User: The target is a response regulator from Gemmataceae: MARVLLIDDDPQIRTVCRLLLQCAGFTVTEASNGEEGLRVFGDQPAEVVLCDVFMPGQDGLELIRQLHRQFPEVRIIAMSGGAFAGSMDLLPVARRLGAAAILHKPFQVSEVLETIRRVLDTSTASR
The starting binder is a nanobody: QVKLQQSGGGLVQPGGSLRLSCAASESIDSFLAIGWYRQAPGNQRELVATIVGEDFINYADSVKGRFTISRDNAKNTVYLQMNNLEPGDTAVYYCNLLLLLGSFTVLDYWGQGTQVTVSS

Predicted complex (target, then binder):
């Protein structure tokens, strides 16, 4: 059973995503920022990290960089949306820092689950 | 208020089959998740099979290849087809529906439970 670490500063989004992931058979841990995310990951390592890159203080991009450098096996899905999706798209930067996949908010329930399945299947292939 | 009416279940020999039904009192064209859980005496309720969103289906490892979840939206009904039943499948089976109202309100509905007994 795969573990997903969900990192988003919006508690309402975290609750809906947690319930959806639990119904899909995942074990879920949560954090509201990058510092908490690193601590929670250290205590309960996850196979997938679902991280909002537009959290206050740019914690999301730095978290992606740190997790990818320290734990190259972990699959990181970067999310973005809202007011920060202006003329500069930070998702290409997240990809360069090591994100395995990108999700734009608002996203469909099926899109989240299919993306997680895809990144898990890729991580178990001989690559 | 959604009511979930379960039917099916009963006593069956090992290797047998049963089909559980769960009929919702209102349309289920939009839900976060719907599916089946089970609880044997002395154990916690565990996930058996779920449909999440429109088409994501998940099965517990212990039932993969033996159980199939499906739905009929015209009848507002979800089904669990259980094949090659084993004594370890003996439990009370519960239908569960999660609805998302608006952006953030989750409503959680449970059926009354249906006993499935696989005799040794």
């Amino acid at each position: 059973m795969a573990r997903v670490l969900l990192i988003d500063d919006d508690p309402q989004i975290r609750t809906v995503c947690r319930l959806l992931l639990q119904c899909a058979g995942f074990t879920v841990t949560e954090a509201s920022n990058g510092e908490e995310g690193l601590r929670v990951f250290g205590d309960q390592p996850a196979e997938v990290v679902l991280c909002d890159v537009f959290m206050p203080g740019q914690d999301g991009l730095e978290l992606i960089r740190q997790l990818h450098r320290q734990f190259p096996e972990v699959r990181i899905i970067a999310m973005s949306g809202g007011a920060f999706a202006g003329s500069m798209d930070l998702l290409p930067v997240a990809r360069r820092l090591g994100a395995a996949a990108i999700l734009h908010k608002p996203f469909q329930v099926s899109e989240v689950l299919e993306t997680i399945r895809r990144v898990l299947d890729t991580s178990t292939a001989s690559r | 208020q959604v009511k979930l009416q379960q039917s099916g279940g009963g006593l069956v020999q090992p290797g047998g089959s049963l089909r559980l039904s769960c009929a919702a009192s209102e349309s289920i064209d939009s839900f976060l998740a719907i599916g089946w859980y089970r609880q044997a005496p002395g154990n916690q309720r565990e996930l058996v099979a779920t449909i999440v969103g429109e088409d994501f289906i998940n099965y517990a490892d212990s039932v993969k290849g033996r159980f199939t979840i499906s739905r009929d939206n015209a009848k507002n009904t979800v089904y669990l087809q259980m094949n090659n039943l084993e004594p370890g499948d003996t439990a009370v089976y519960y239908c569960n529906l999660l609805l998302l109202l608006g952006s953030f309100t989750v409503l959680d509905y449970w059926g009354q439970g249906t006993q499935v007994t696989v005799s040794s």
Where do they meet?

Advisor: On a largely hydrophobic helical surface, including target V16, L19, L20, C23, A24 and L113. Numbering runs sequentially along each chain rather than by an antibody scheme. Structures and binding changes here all come from a model's predictions, not from measurements.

User: Binder L32 in CDR1 rests on target L20, and F104 in CDR3 on Q12 and I13. Is binding up, down or flat after L32→F with F104→L?

Advisor: Predicted down. The model cannot place this variant reliably, and either swap could be responsible.

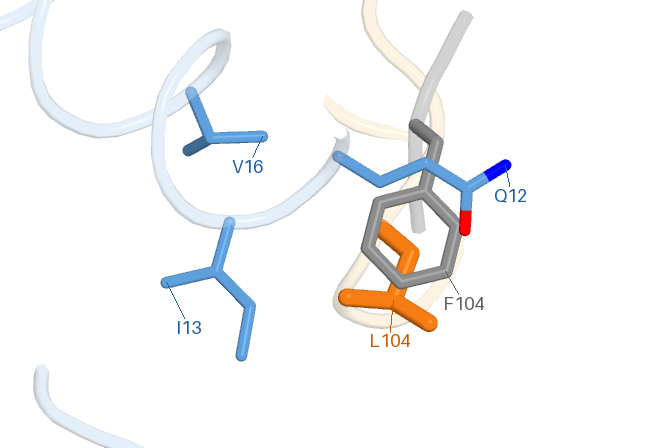
F104→L near target Q12, I13 and V16, with the old side chain gray, the new orange and target residues blue. Here and below, any dashes link polar atoms that lie close in one sampled model; the description keeps to bonds found in a majority of the models.

User: In CDR3, L98 grazes target C23 and L100 meets V16. Does L98→F with L100→F make a weaker binder?

Advisor: Yes, predicted much weaker, with no dependable pose. Two rigid rings may be too bulky here.

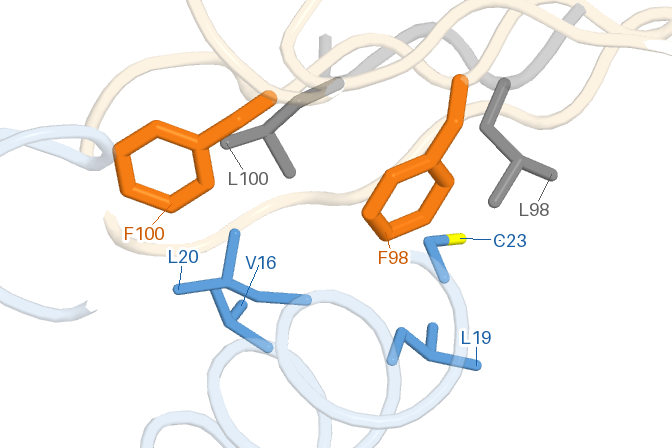
L98→F and L100→F near target V16, L19, L20 and C23.

User: F104 lies on target Q12 and I13, while neighboring T105 has no steady contact. Is F104→Y with T105→E a downgrade?

Advisor: No, a predicted upgrade, and it becomes the working design. Y104 adds target V16, and binder N58 gains a hydrogen bond to the C23 backbone. E105 makes no steady contact, so the tyrosine is the likelier contributor, though it isn't isolated.

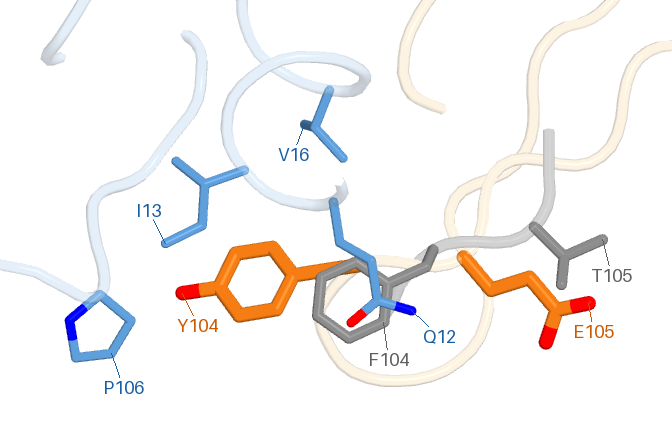
F104→Y and T105→E near target Q12, I13, V16 and P106.

User: F56 in CDR2 covers target A24, L113 and R117; S103 in CDR3 has no lasting partner. What happens with F56→Y and S103→G?

Advisor: Predicted binding improves, and both carry forward. Y56 keeps the same partners and G103 brushes target Q12. Glycine might let the loop settle, but the contacts explain little.

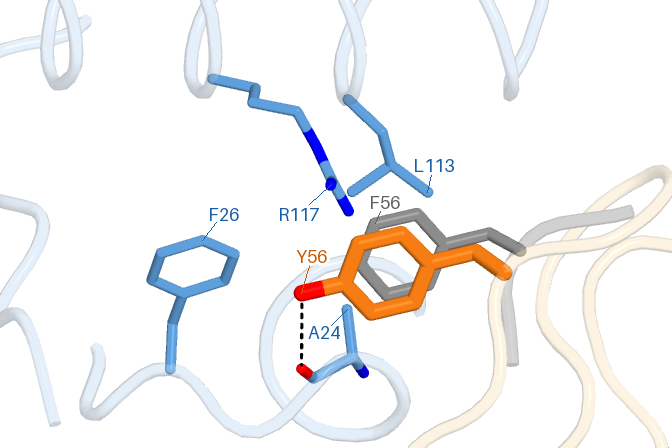
F56→Y near target A24, F26, L113 and R117.

User: G53 in CDR2 just reaches target V109. Would G53→I strengthen binding?

Advisor: Yes, it is predicted stronger, and the swap joins the working design. I53 sits against target L20 and S110, probably filling space that glycine leaves empty. Binder L32 gains V16 and L19, L100 moves from V16 to V109, and V52 loses L113.

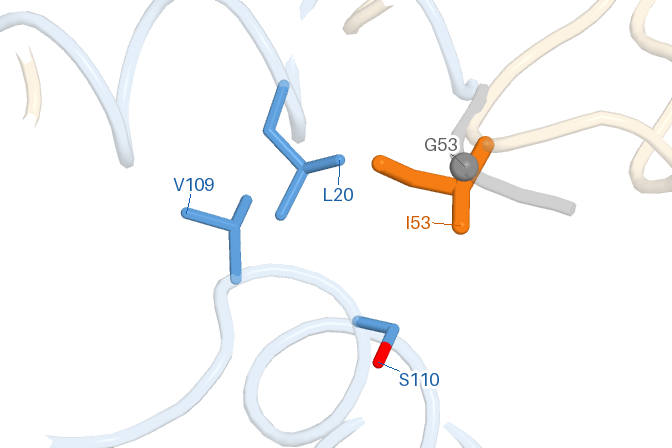
G53→I near target L20, V109 and S110.

User: N58 in CDR2 hydrogen-bonds to the target's C23 backbone and touches A24. Y104 now contacts I13, V16, F107 and V109, and hydrogen-bonds to the F107 backbone. Would N58→K with Y104→L leave binding unaffected?

Advisor: No, predicted binding drops sharply, with no reliable pose. Leucine lacks the ring and hydroxyl, and lysine is long and charged, so either could disturb an anchor.

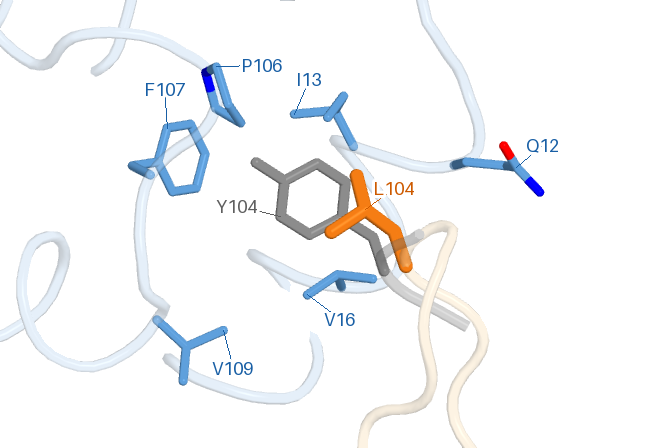
Y104→L near target Q12, I13, V16, P106, F107 and V109.

User: Y56 covers target A24, L113 and R117. Up, down or flat after Y56→L?

Advisor: Far down in the prediction. L56 only skims those residues, suggesting that spanning them takes a broad ring. Binder L32 also trades L19 for V109, and Y104 loses V109.

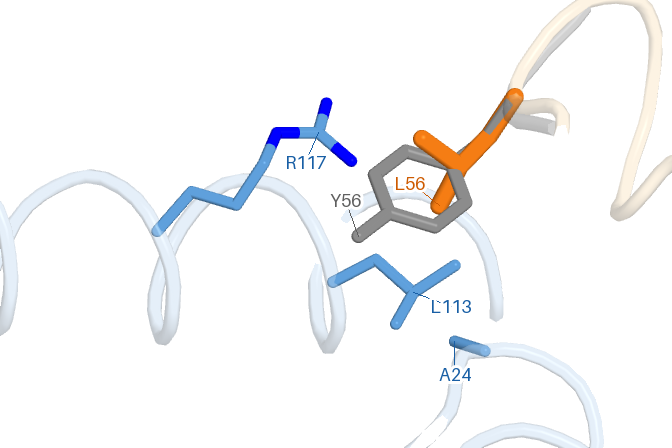
Y56→L near target A24, L113 and R117.

User: Y56 again starts on that patch, and G102 in CDR3 has no steady contact. Does Y56→F with G102→P weaken binding?

Advisor: No, predicted binding is about unchanged, and the working design stays. F56 holds all three partners and P102 finds none. The ring at 56 seems to matter more than its hydroxyl.

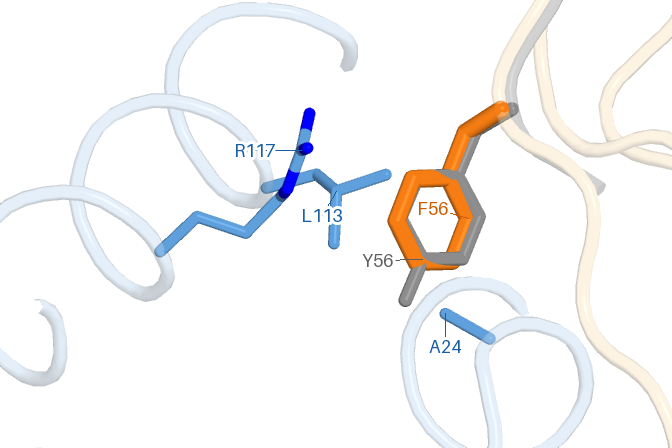
Y56→F near target A24, L113 and R117.

User: N58 bonds to the target's C23 backbone beside A24. Should N58→Q count as a downgrade?

Advisor: Yes, a large predicted one, with no trustworthy placement. Glutamine offers the same amide one carbon farther out, so the hydrogen bond probably depends on precise reach.

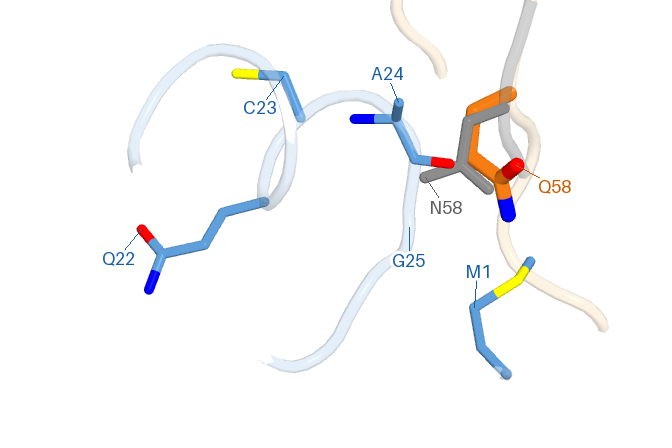
N58→Q near target M1, Q22, C23, A24 and G25.

User: Besides N58 at target C23 and A24, binder V106 in CDR3 sits on V16 and L19. What happens with N58→V and V106→W?

Advisor: Predicted binding gets much weaker, and the pose is uncertain. Valine's side chain cannot hydrogen-bond and tryptophan may crowd the helix, but their effects can't be separated.

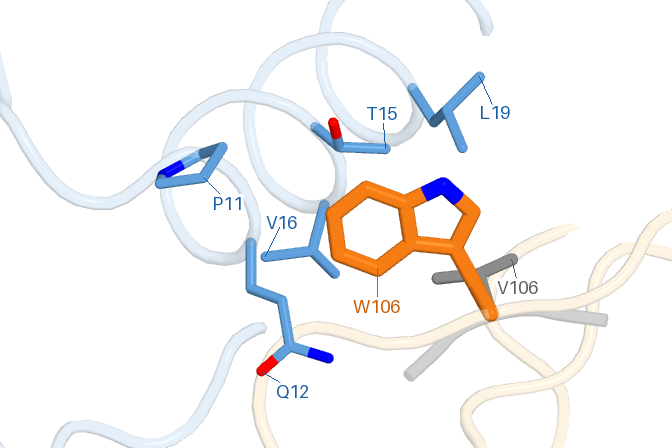
V106→W, with the variant laid onto the earlier pose, near target P11, Q12, T15, V16 and L19.

User: N58 holds target C23 and A24, and L100 touches V109. Would N58→H with L100→I bind more strongly?

Advisor: No, it is expected to weaken greatly. The pose shifts: H58 lands on target V16, I100 on A24, and binder L32 and L98 lose L19. Losing the asparagine's bond may let the binder slip, though L100→I could contribute.

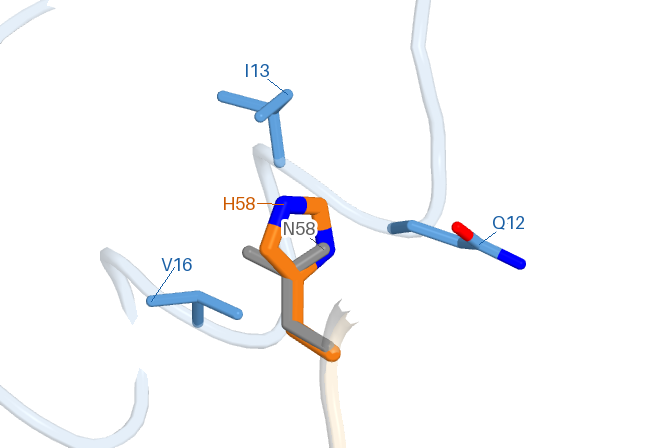
N58→H, with the old binder laid onto the new pose, near target Q12, I13 and V16.

User: Y104 spans target I13, V16, F107 and V109, while E105 grazes Q12. Is binding unaffected by Y104→I with E105→L?

Advisor: No, computed binding falls steeply. I104 merely brushes Q12 and V16, L105 has no steady partner, and nearby packing rearranges. Isoleucine's side chain cannot bond to the F107 backbone and likely covers too little surface.

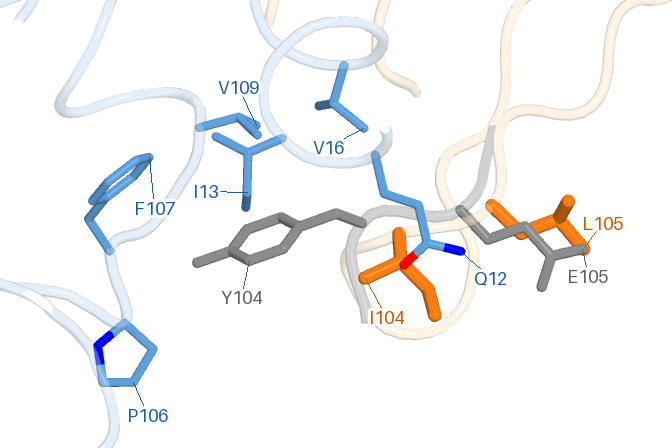
Y104→I and E105→L near target Q12, I13, V16, P106, F107 and V109.

User: In CDR2, T50 hydrogen-bonds to the target's C23 backbone, and I53 meets L20 and S110. Up, down or flat after T50→V with I53→M?

Advisor: Predicted far down. V50 touches C23 without the bond, although M53 adds V109 and Y56 gains a bond to the A24 backbone. Valine has roughly threonine's shape, so the missing hydroxyl is a plausible cause, but methionine may share responsibility.

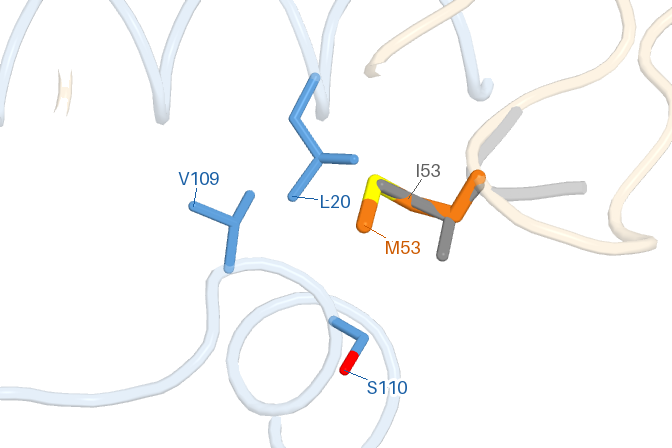
I53→M near target L20, V109 and S110.

User: N58 and Y104 bond to the backbone at target C23 and F107, respectively. Does N58→S with Y104→V make a weaker binder?

Advisor: Yes, far weaker by prediction, with no settled pose. Both replacements may be too short to reach those partners.

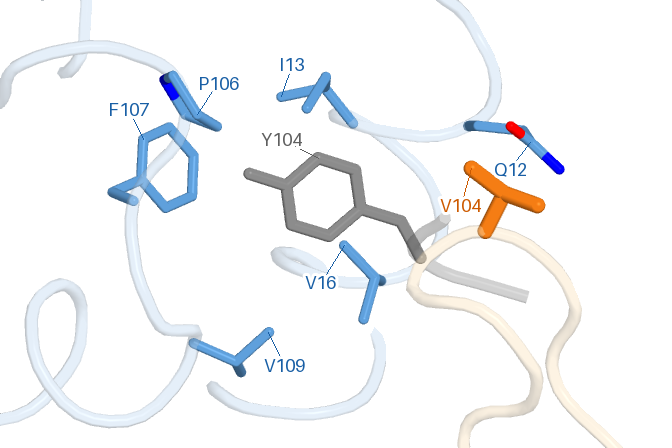
Y104→V, with the variant laid onto the earlier pose, near target Q12, I13, V16, P106, F107 and V109.

User: L98 now leans on target L19, and E105 grazes Q12. Is L98→D with E105→R a downgrade?

Advisor: Yes, a severe predicted downgrade, without a credible pose. Burying aspartate against leucine is probably costly, though the charge reversal at 105 could also matter.

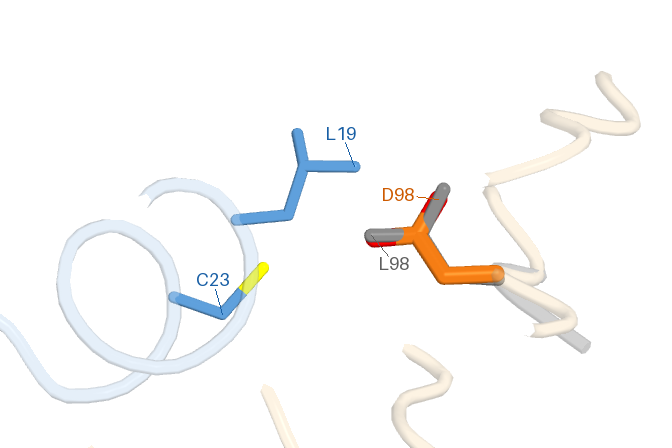
L98→D, with the variant laid onto the earlier pose, near target L19 and C23.

User: With N58 at target C23 and A24, and Y104 across I13, V16, F107 and V109, what happens after N58→H and Y104→I?

Advisor: Predicted binding gets far weaker, and the model cannot place the binder confidently. Both swaps appear in other poor variants, consistent with disrupted anchors but isolating neither.

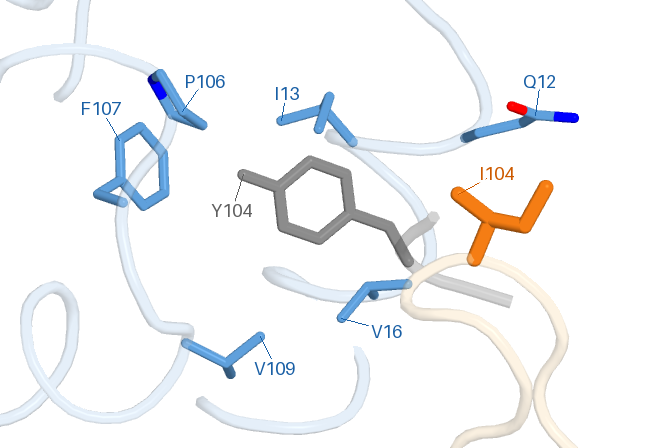
Y104→I near target Q12, I13, V16, P106, F107 and V109.

User: V52 in CDR2 nestles against target C23 and A24. Would V52→I strengthen binding?

Advisor: No, predicted binding weakens greatly. I52 keeps both partners, so the contacts don't explain it; the extra carbon may not fit.

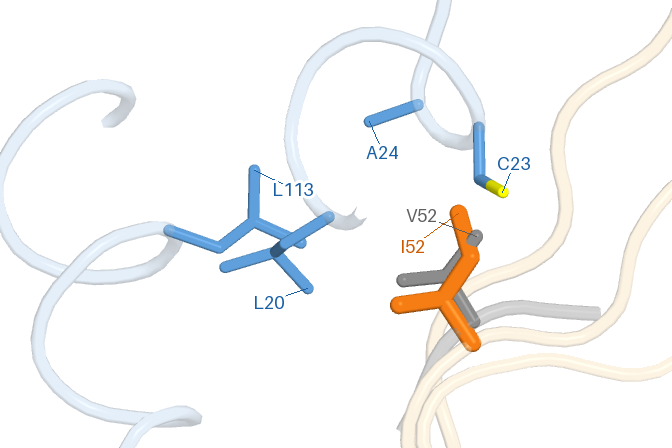
V52→I near target L20, C23, A24 and L113.

User: Which design is best overall?

Advisor: The one carrying G53→I, F56→Y, S103→G, F104→Y and T105→E. It has a confidently modelled interface and is predicted to bind far better than the start: QVKLQQSGGGLVQPGGSLRLSCAASESIDSFLAIGWYRQAPGNQRELVATIVIEDYINYADSVKGRFTISRDNAKNTVYLQMNNLEPGDTAVYYCNLLLLLGGYEVLDYWGQGTQVTVSS

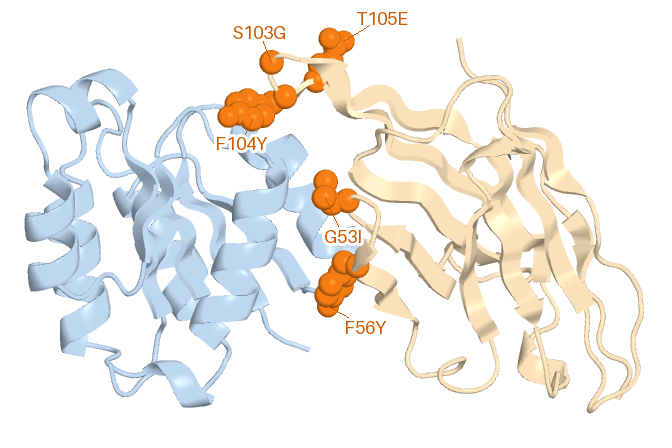
The final complex, target pale blue and binder pale orange, with side chains that differ from the start as orange spheres.

User: What does this target want from a binder?

Advisor: The predictions favor closely fitted hydrophobic packing held by hydrogen bonds to the target's backbone. At target C23 and A24, that means binder N58, T50 and a small V52, with A33 and L47 alongside. They favor isoleucine at 53 against target L20 and S110, an aromatic ring at 56 over A24, L113 and R117, and tyrosine at 104 reaching F107. Binder L32, L98, L100 and V106 supply aliphatic cover for target V16, L19, L20 and V109.

They argue against replacing N58, enlarging V52 or putting leucine at 56. Less certainly, because the swaps come in pairs, they disfavor losing the ring at 104 or the hydroxyl at 50, and adding bulky rings or charge to the aliphatic group.